Nanobody variants against PqqD

The target is coenzyme PQQ synthesis protein D (PqqD) from Couchioplanes caeruleus.

Target sequence: MYPTSVPTALLDVRVRRIGGDFLLSRADRSYSLSDSAAFIWQQIDGRRDATEIAHRLAAEYEVATDAALADTLGVLHELTGLGLLGHAETQTGTGA

Starting nanobody, numbered sequentially along the chain: EVQLVESGGGLVQAGGSLRLSCVASGISISNPALAWYRQPPGNERDWVATIGPYIKSYADSVKGRFTVSRDNAKNTLYLQMNSLEPEDTATYYCWDFDRNIWGQGTLVTVSS

Here is the predicted structure of the unmutated complex.
Amino acid sequence: MYPTSVPTALLDVRVRRIGGDFLLSRADRSYSLSDSAAFIWQQIDGRRDATEIAHRLAAEYEVATDAALADTLGVLHELTGLGLLGHAETQTGTGA
Amino acid sequence: EVQLVESGGGLVQAGGSLRLSCVASGISISNPALAWYRQPPGNERDWVATIGPYIKSYADSVKGRFTVSRDNAKNTLYLQMNSLEPEDTATYYCWDFDRNIWGQGTLVTVSS
Repeated sequence: MYPTSVPTALLDVRVRRIGGDFLLSRADRSYSLSDSAAFIWQQIDGRRDATEIAHRLAAEYEVATDAALADTLGVLHELTGLGLLGHAETQTGTGA
Repeated sequence: EVQLVESGGGLVQAGGSLRLSCVASGISISNPALAWYRQPPGNERDWVATIGPYIKSYADSVKGRFTVSRDNAKNTLYLQMNSLEPEDTATYYCWDFDRNIWGQGTLVTVSS
């Protein structure tokens, strides 16, 4: 994942809220997201890039933009590795 | 040398709770993906839960009943098991995905 990556949620991912936990489900697995990871997930609309999502995270949690970007990229990387996201970079997105 | 040592298994009645521990030595567990697996008697090893830096993952069979967590100061991975059922009877293993290292296992027996 790069700052210019535009993440997209896969269509078969389901969102559930159970006992205050934010959960994603796909296939026979459930994924519990931390508060910041849940916030980042909710910003994914197929149009915002990681930098825009990071700015929203920084504003919500009142943290520095560089720390928010690192957390955003880390969350998006983990979600991608779990098979929960697709992504496209606008100009060079095939070479990551 | 990296080692993973599980503990906390035992005999418990259905509906009860146990907390399993997996102590890592020779490595920090703060960053790598770690997992719990279980092997019911006479069966294959099944994935239970994984903890990554930001996301915890669970098999549907344990969601809502089991919680994975990490204590970085103690270099320890935990599995809190609530509402235990006889079908949860198994030897439970922790696993370091990146290094492909398994612990020795801890036996959990759930009686009805």

All structures and binding effects here are computed rather than measured, so they may be mistaken.

1. We begin in the nanobody's CDR2, with G to N at position 52, K to H at 56, Y to W at 58 and A to N at 59. In our reference, the starting design, G52 and A59 graze target E78 and D28, while K56 and Y58 pair backbones with target S32 and S30. The variant is predicted to be strongly deleterious, and no reliable pose emerges. Perhaps the strand pairing is disturbed, but we cannot single out a change.

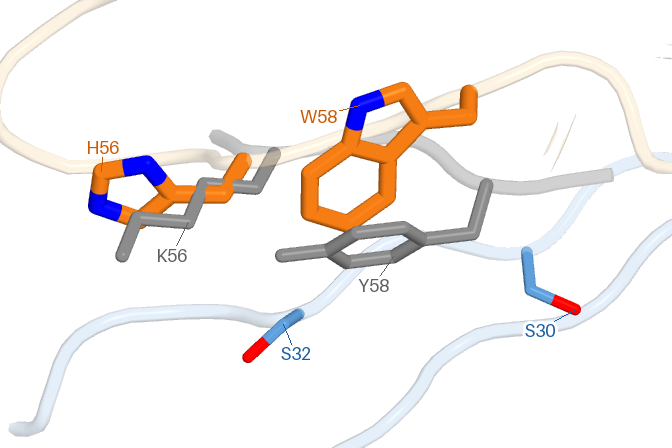
Changes at 56 and 58 beside target S30 and S32, with old side chains gray, new ones orange and target residues blue. In every panel, a dashed line is a polar contact in that particular model; the text follows the consensus of the predictions, so the two can differ.

2. Next come I to D at position 55, K to T at 56, S to G at 57 and Y to W at 58. I55 nestles among target Y31, L33, E78, L79 and L82, S57 rests on target Y31, and the other two pair with the target strand. The calculation strongly disfavors this variant and cannot place it confidently. A carboxylate among leucines, beside a glutamate, is one plausible cause.

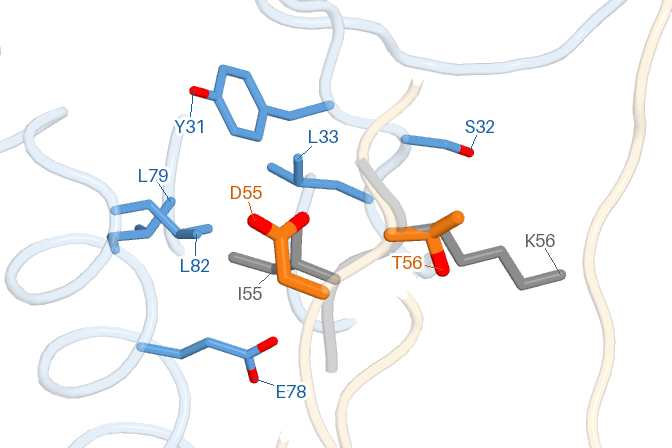
Changes at 55 and 56, overlaid on the reference pose, with target Y31, S32, L33, E78, L79 and L82.

3. Now take S to L at position 57 and Y to H at 58, where the old residues touch target Y31 and pair with target S30, respectively. Binding is predicted to weaken sharply, and the pose becomes uncertain. Leucine may crowd the paired strands, or the tyrosine may matter beyond its backbone.

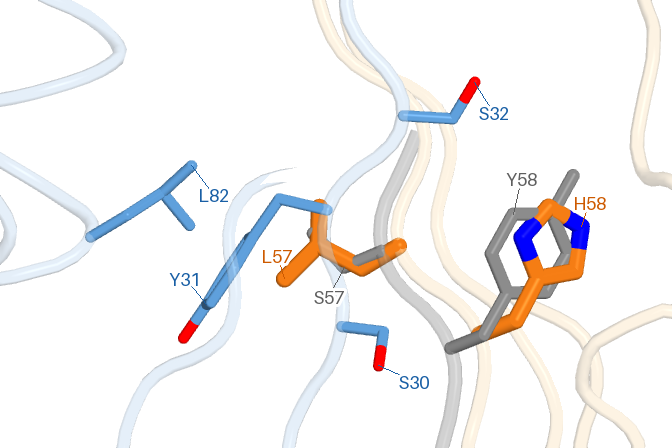
Changes at 57 and 58 near target S30, Y31, S32 and L82.

4. Here we have G to L at position 52 and P to K at 53. Both old residues only brush E78 on the target's helix. The pair is predicted to be beneficial and becomes the reference. L52 now lies against target E78 and L82, and K53 makes a hydrogen bond to E78 involving backbone. Leucine plausibly covers exposed nonpolar surface, and replacing proline frees a backbone NH, though we cannot divide the credit.

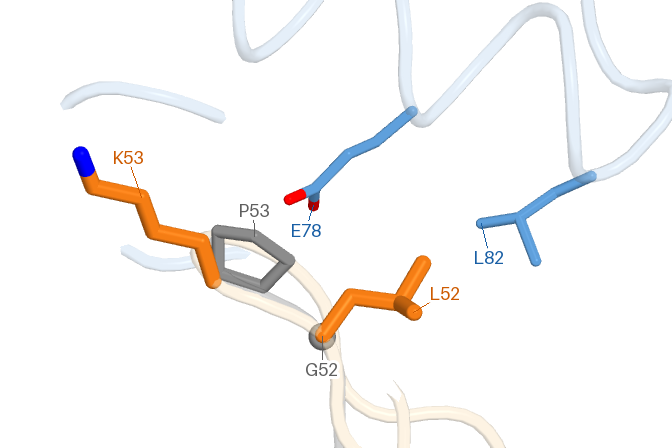
Changes at 52 and 53 with target E78 and L82.

5. We turn to Y to N at position 54, with S to F at 57. In the reference, Y54 lies along target D71, G74, V75 and E78, hydrogen bonds to D71, and has backbone hydrogen bonds with target S34 and E78. S57 touches target Y31. The calculation comes out heavily against this variant, with no dependable pose. Asparagine probably cannot cover the helix as a ring does, and phenylalanine may be too large at 57.

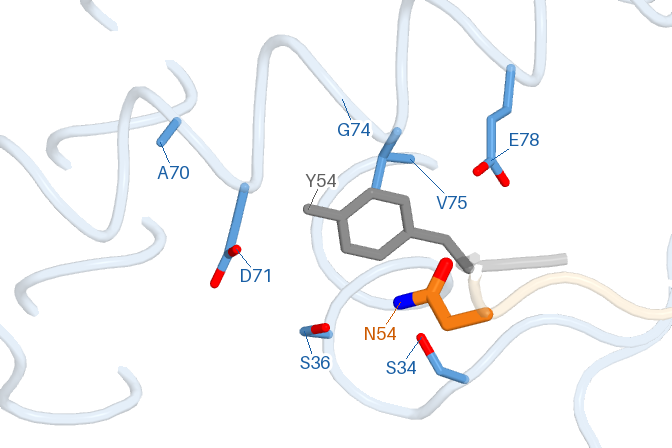
The change at 54, overlaid on the reference pose, with target S34, D71, G74, V75 and E78.

6. Consider Y to R at position 58 and A to K at 59. Y58 pairs with target S30, and A59 just reaches target D28. This variant is predicted to weaken binding. R58 keeps the backbone pairing, K59 still only grazes D28, and nanobody D60 gains a contact with target R29. Neither new charge finds a salt bridge, but the contacts do not really explain the loss.

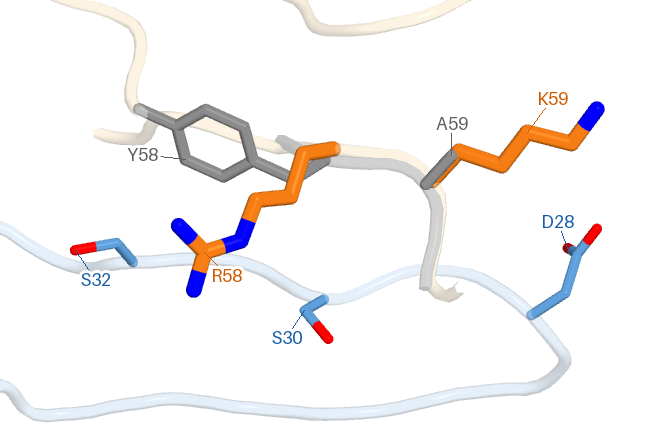
Changes at 58 and 59 beside target D28, S30 and S32.

7. The next changes are L to T at position 52 and Y to H at 54. L52 covers target E78 and L82, and Y54 spans the helix from target D71 to E78. The prediction is strongly deleterious, without a trustworthy pose. Both replacements are smaller and more polar, so they may cover the helix less well.

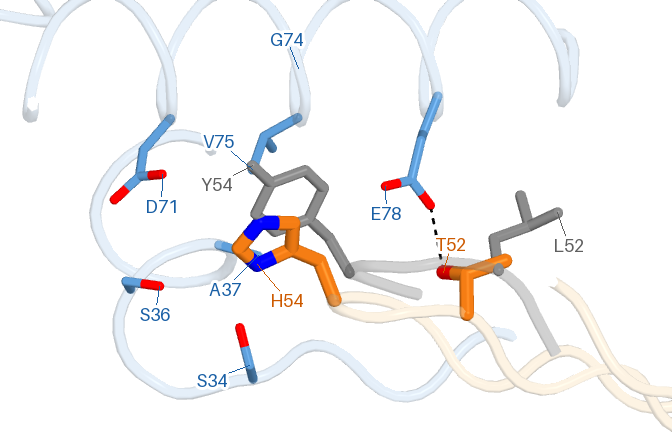
Changes at 52 and 54, with target S34, D71, G74, V75 and E78.

8. Now we try Y to F at position 54 and K to Y at 56. Y54 lies on the helix and hydrogen bonds to target D71, while K56 pairs with target S32. The variant is strongly disfavored by the calculation. F54 keeps the helix packing and backbone bonds but loses the bond to D71. Y56 keeps its pairing and also leans on S32, and nanobody D60 comes close to the like-charged target D28. The lost bond, the repulsion or the bulk at 56 could each contribute.

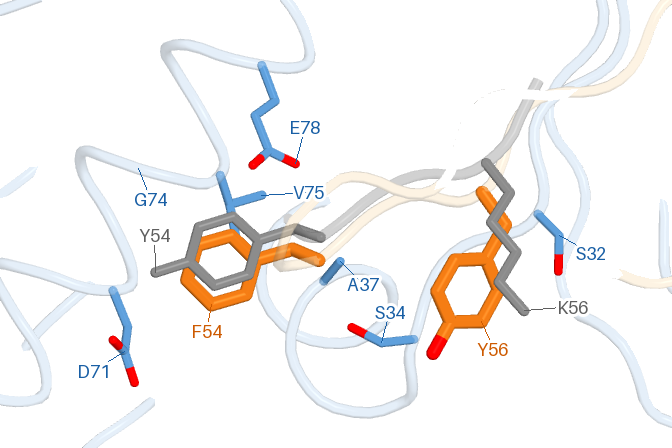
Changes at 54 and 56, with target S32, S34, D71, G74, V75 and E78.

9. This variant has K to Y at position 53 and S to M at 57. The old residues hydrogen bond to target E78 and touch target Y31, respectively. A large loss of binding is predicted, and the pose is unresolved. Again a bigger residue at 57 accompanies a loss, although removing a positive charge near E78 could also matter.

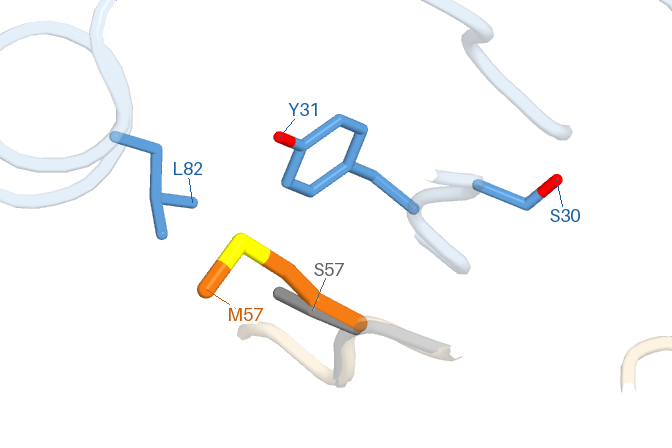
The change at 57, overlaid on the reference pose, with target S30, Y31 and L82.

10. Here the changes are K to Y at position 53, Y to N at 54, I to K at 55 and S to N at 57. Together the old residues touch the target's helix from D71 to L82, plus its Y31, L33 and S34. The combination is predicted to be highly deleterious, and no convincing complex forms. Losing both the ring at 54 and the isoleucine at 55 probably strips away much of the nonpolar contact.

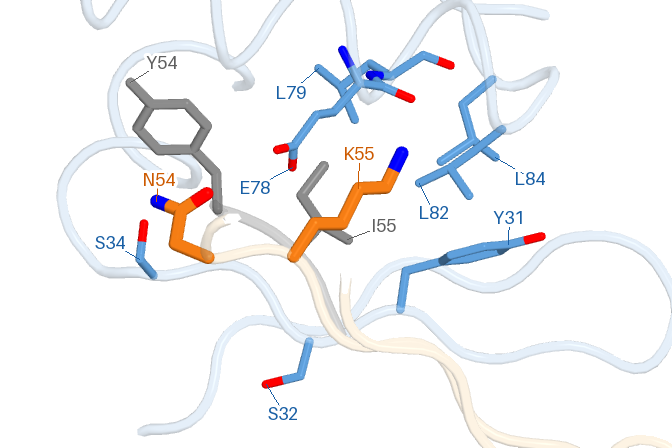
Changes at 54 and 55, overlaid on the reference pose, with target Y31, S34, E78, L79 and L82.

11. We move to I to Y at position 55 and K to L at 56. I55 sits between the target's strand and helix, touching Y31, L33, L79 and L82, while K56 pairs with target S32. The calculation strongly disfavors the pair and gives no reliable pose. Both new residues are largely nonpolar, so shape may matter too: tyrosine may not fit where isoleucine does.

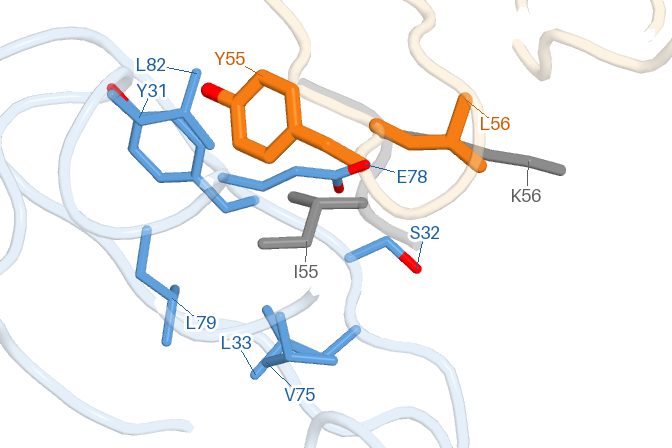
Changes at 55 and 56, overlaid on the reference pose, with target Y31, S32, L33, L79 and L82.

12. Next are Y to F at position 54 and S to A at 57. Y54 covers the helix and bonds to target D71, and S57 rests on target Y31. This pair is predicted to strengthen binding, and we carry it forward as the reference. F54 retains the packing and backbone bonds without the bond to D71, and A57 still touches Y31. Shedding hydroxyls may make these contacts cheaper to bury. Since F54 is acceptable here, suspicion in variant 8 shifts toward the tyrosine at 56.

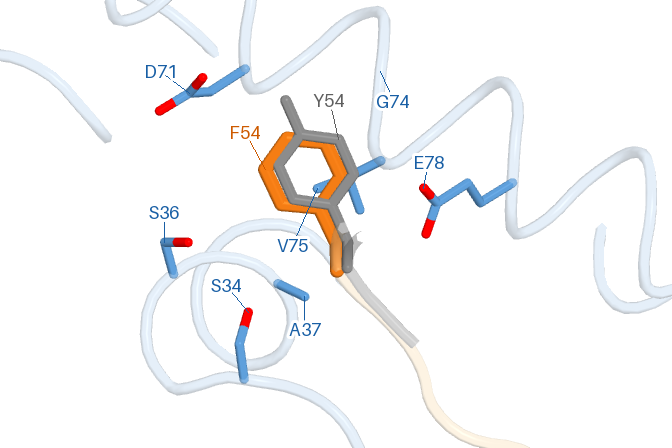
The change at 54, with target S34, D71, G74, V75 and E78.

13. Now come L to I at position 52, K to N at 56, A to E at 57 and Y to L at 58. L52 touches target E78 and L82, and the other three run along target S30 to S32. Predicted binding weakens greatly, with no settled pose. Glutamate may be too large and charged for the spot against target Y31, but any of the four could be responsible.

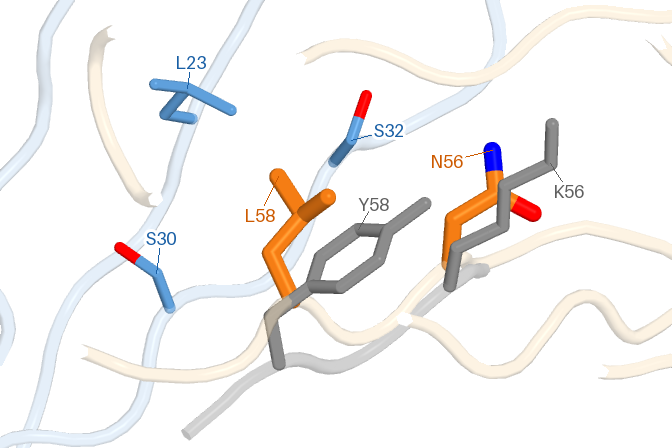
Changes at 56 and 58 near target L23, S30 and S32.

14. In the nanobody's other loops, we take A to P at position 33 in CDR1 and R to N at 99 in CDR3. Neither old residue has a lasting contact with the target. The pair is predicted to be neutral, so the reference stands. The new residues make no lasting contact either, which probably explains the lack of effect.

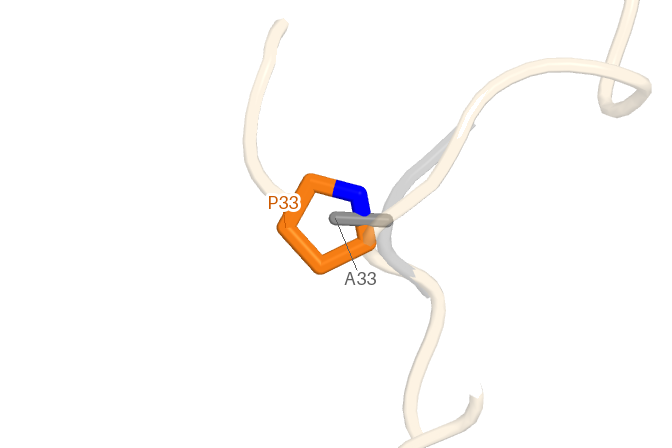
The change at nanobody position 33, with no target residue near enough to draw.

15. In CDR2 we have K to W at position 56 and A to M at 57, where the old residues pair with target S32 and touch target Y31. The result is predicted to be strongly deleterious. W56 keeps its pairing and spreads over target S32, L33 and S34, while M57 touches target Y31 and L82. However, nanobody Y58 loses its pairing with target S30, and nanobody D60 loses both pairing and packing with target D28. The added bulk seems to gain local contact by prying the strands apart farther along.

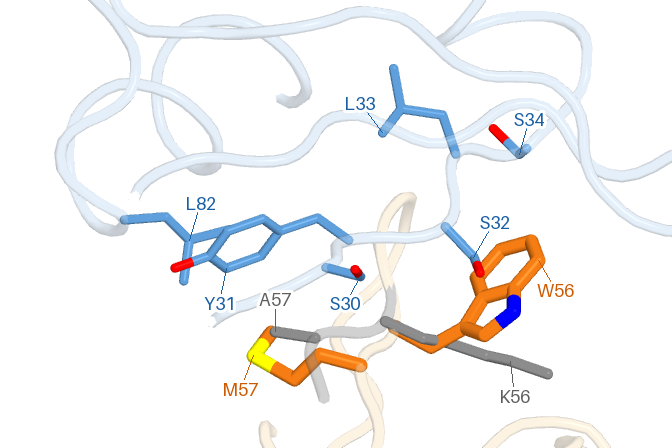
Changes at 56 and 57, with target S30 through S34 and L82.

16. This variant combines S to N at position 28, P to K at 32 and A to P at 33, all in CDR1, with N to K at 100 in CDR3. None of these nanobody residues touches the target consistently. The calculation favors the variant, and it becomes the reference. The new residues also lack steady contacts, so the interface does not explain the gain. Loop shape or overall charge might contribute.

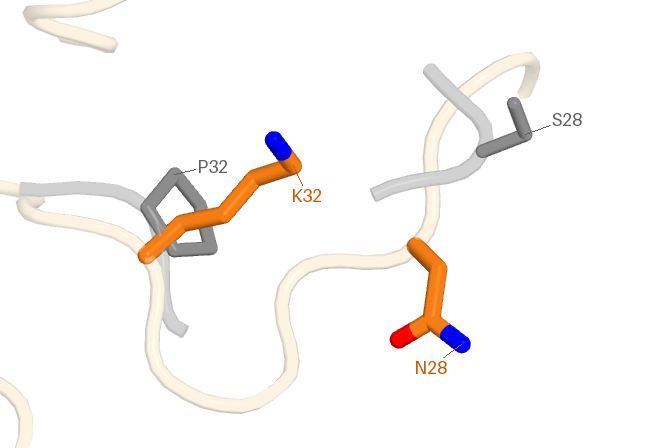
Changes at nanobody positions 28 and 32, with no target residue near enough to draw.

The best design is variant 16, which also carries the changes from variants 4 and 12. The calculation favors it by a wide margin over the start and models its interface with confidence.

Final sequence: EVQLVESGGGLVQAGGSLRLSCVASGINISNKPLAWYRQPPGNERDWVATILKFIKAYADSVKGRFTVSRDNAKNTLYLQMNSLEPEDTATYYCWDFDRKIWGQGTLVTVSS

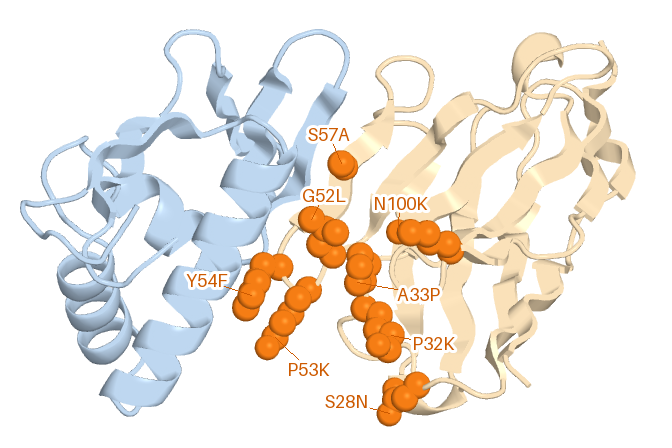
The whole final complex, with the target pale blue, the nanobody pale orange and side chains that differ from the start as orange spheres.

So what does this target want? The predictions favor a CDR2 that covers its helix and pairs with its strand. On the helix, that means leucine at nanobody position 52 against target E78 and L82, lysine at 53 bonding to E78, and an aromatic ring at 54 over target D71 to E78, with no need for a hydroxyl. At 55, they favor keeping isoleucine among target Y31, L33, L79 and L82.

Along the strand, they favor preserving the backbone bonds from nanobody F54, K56, Y58 and D60 to target S34, S32, S30 and D28, with a small residue such as alanine at 57 against target Y31. Framework W47 and K63 add contacts with target R29 and S30.

The predictions argue against smaller polar residues at 52 and 54, charge or a large ring at 55, bulk at 57, and replacing K56 or Y58. Since every variant combines changes, these single-position preferences remain inferences. Above all, the calculation appears to favor an intact strand pairing over extra side-chain contact.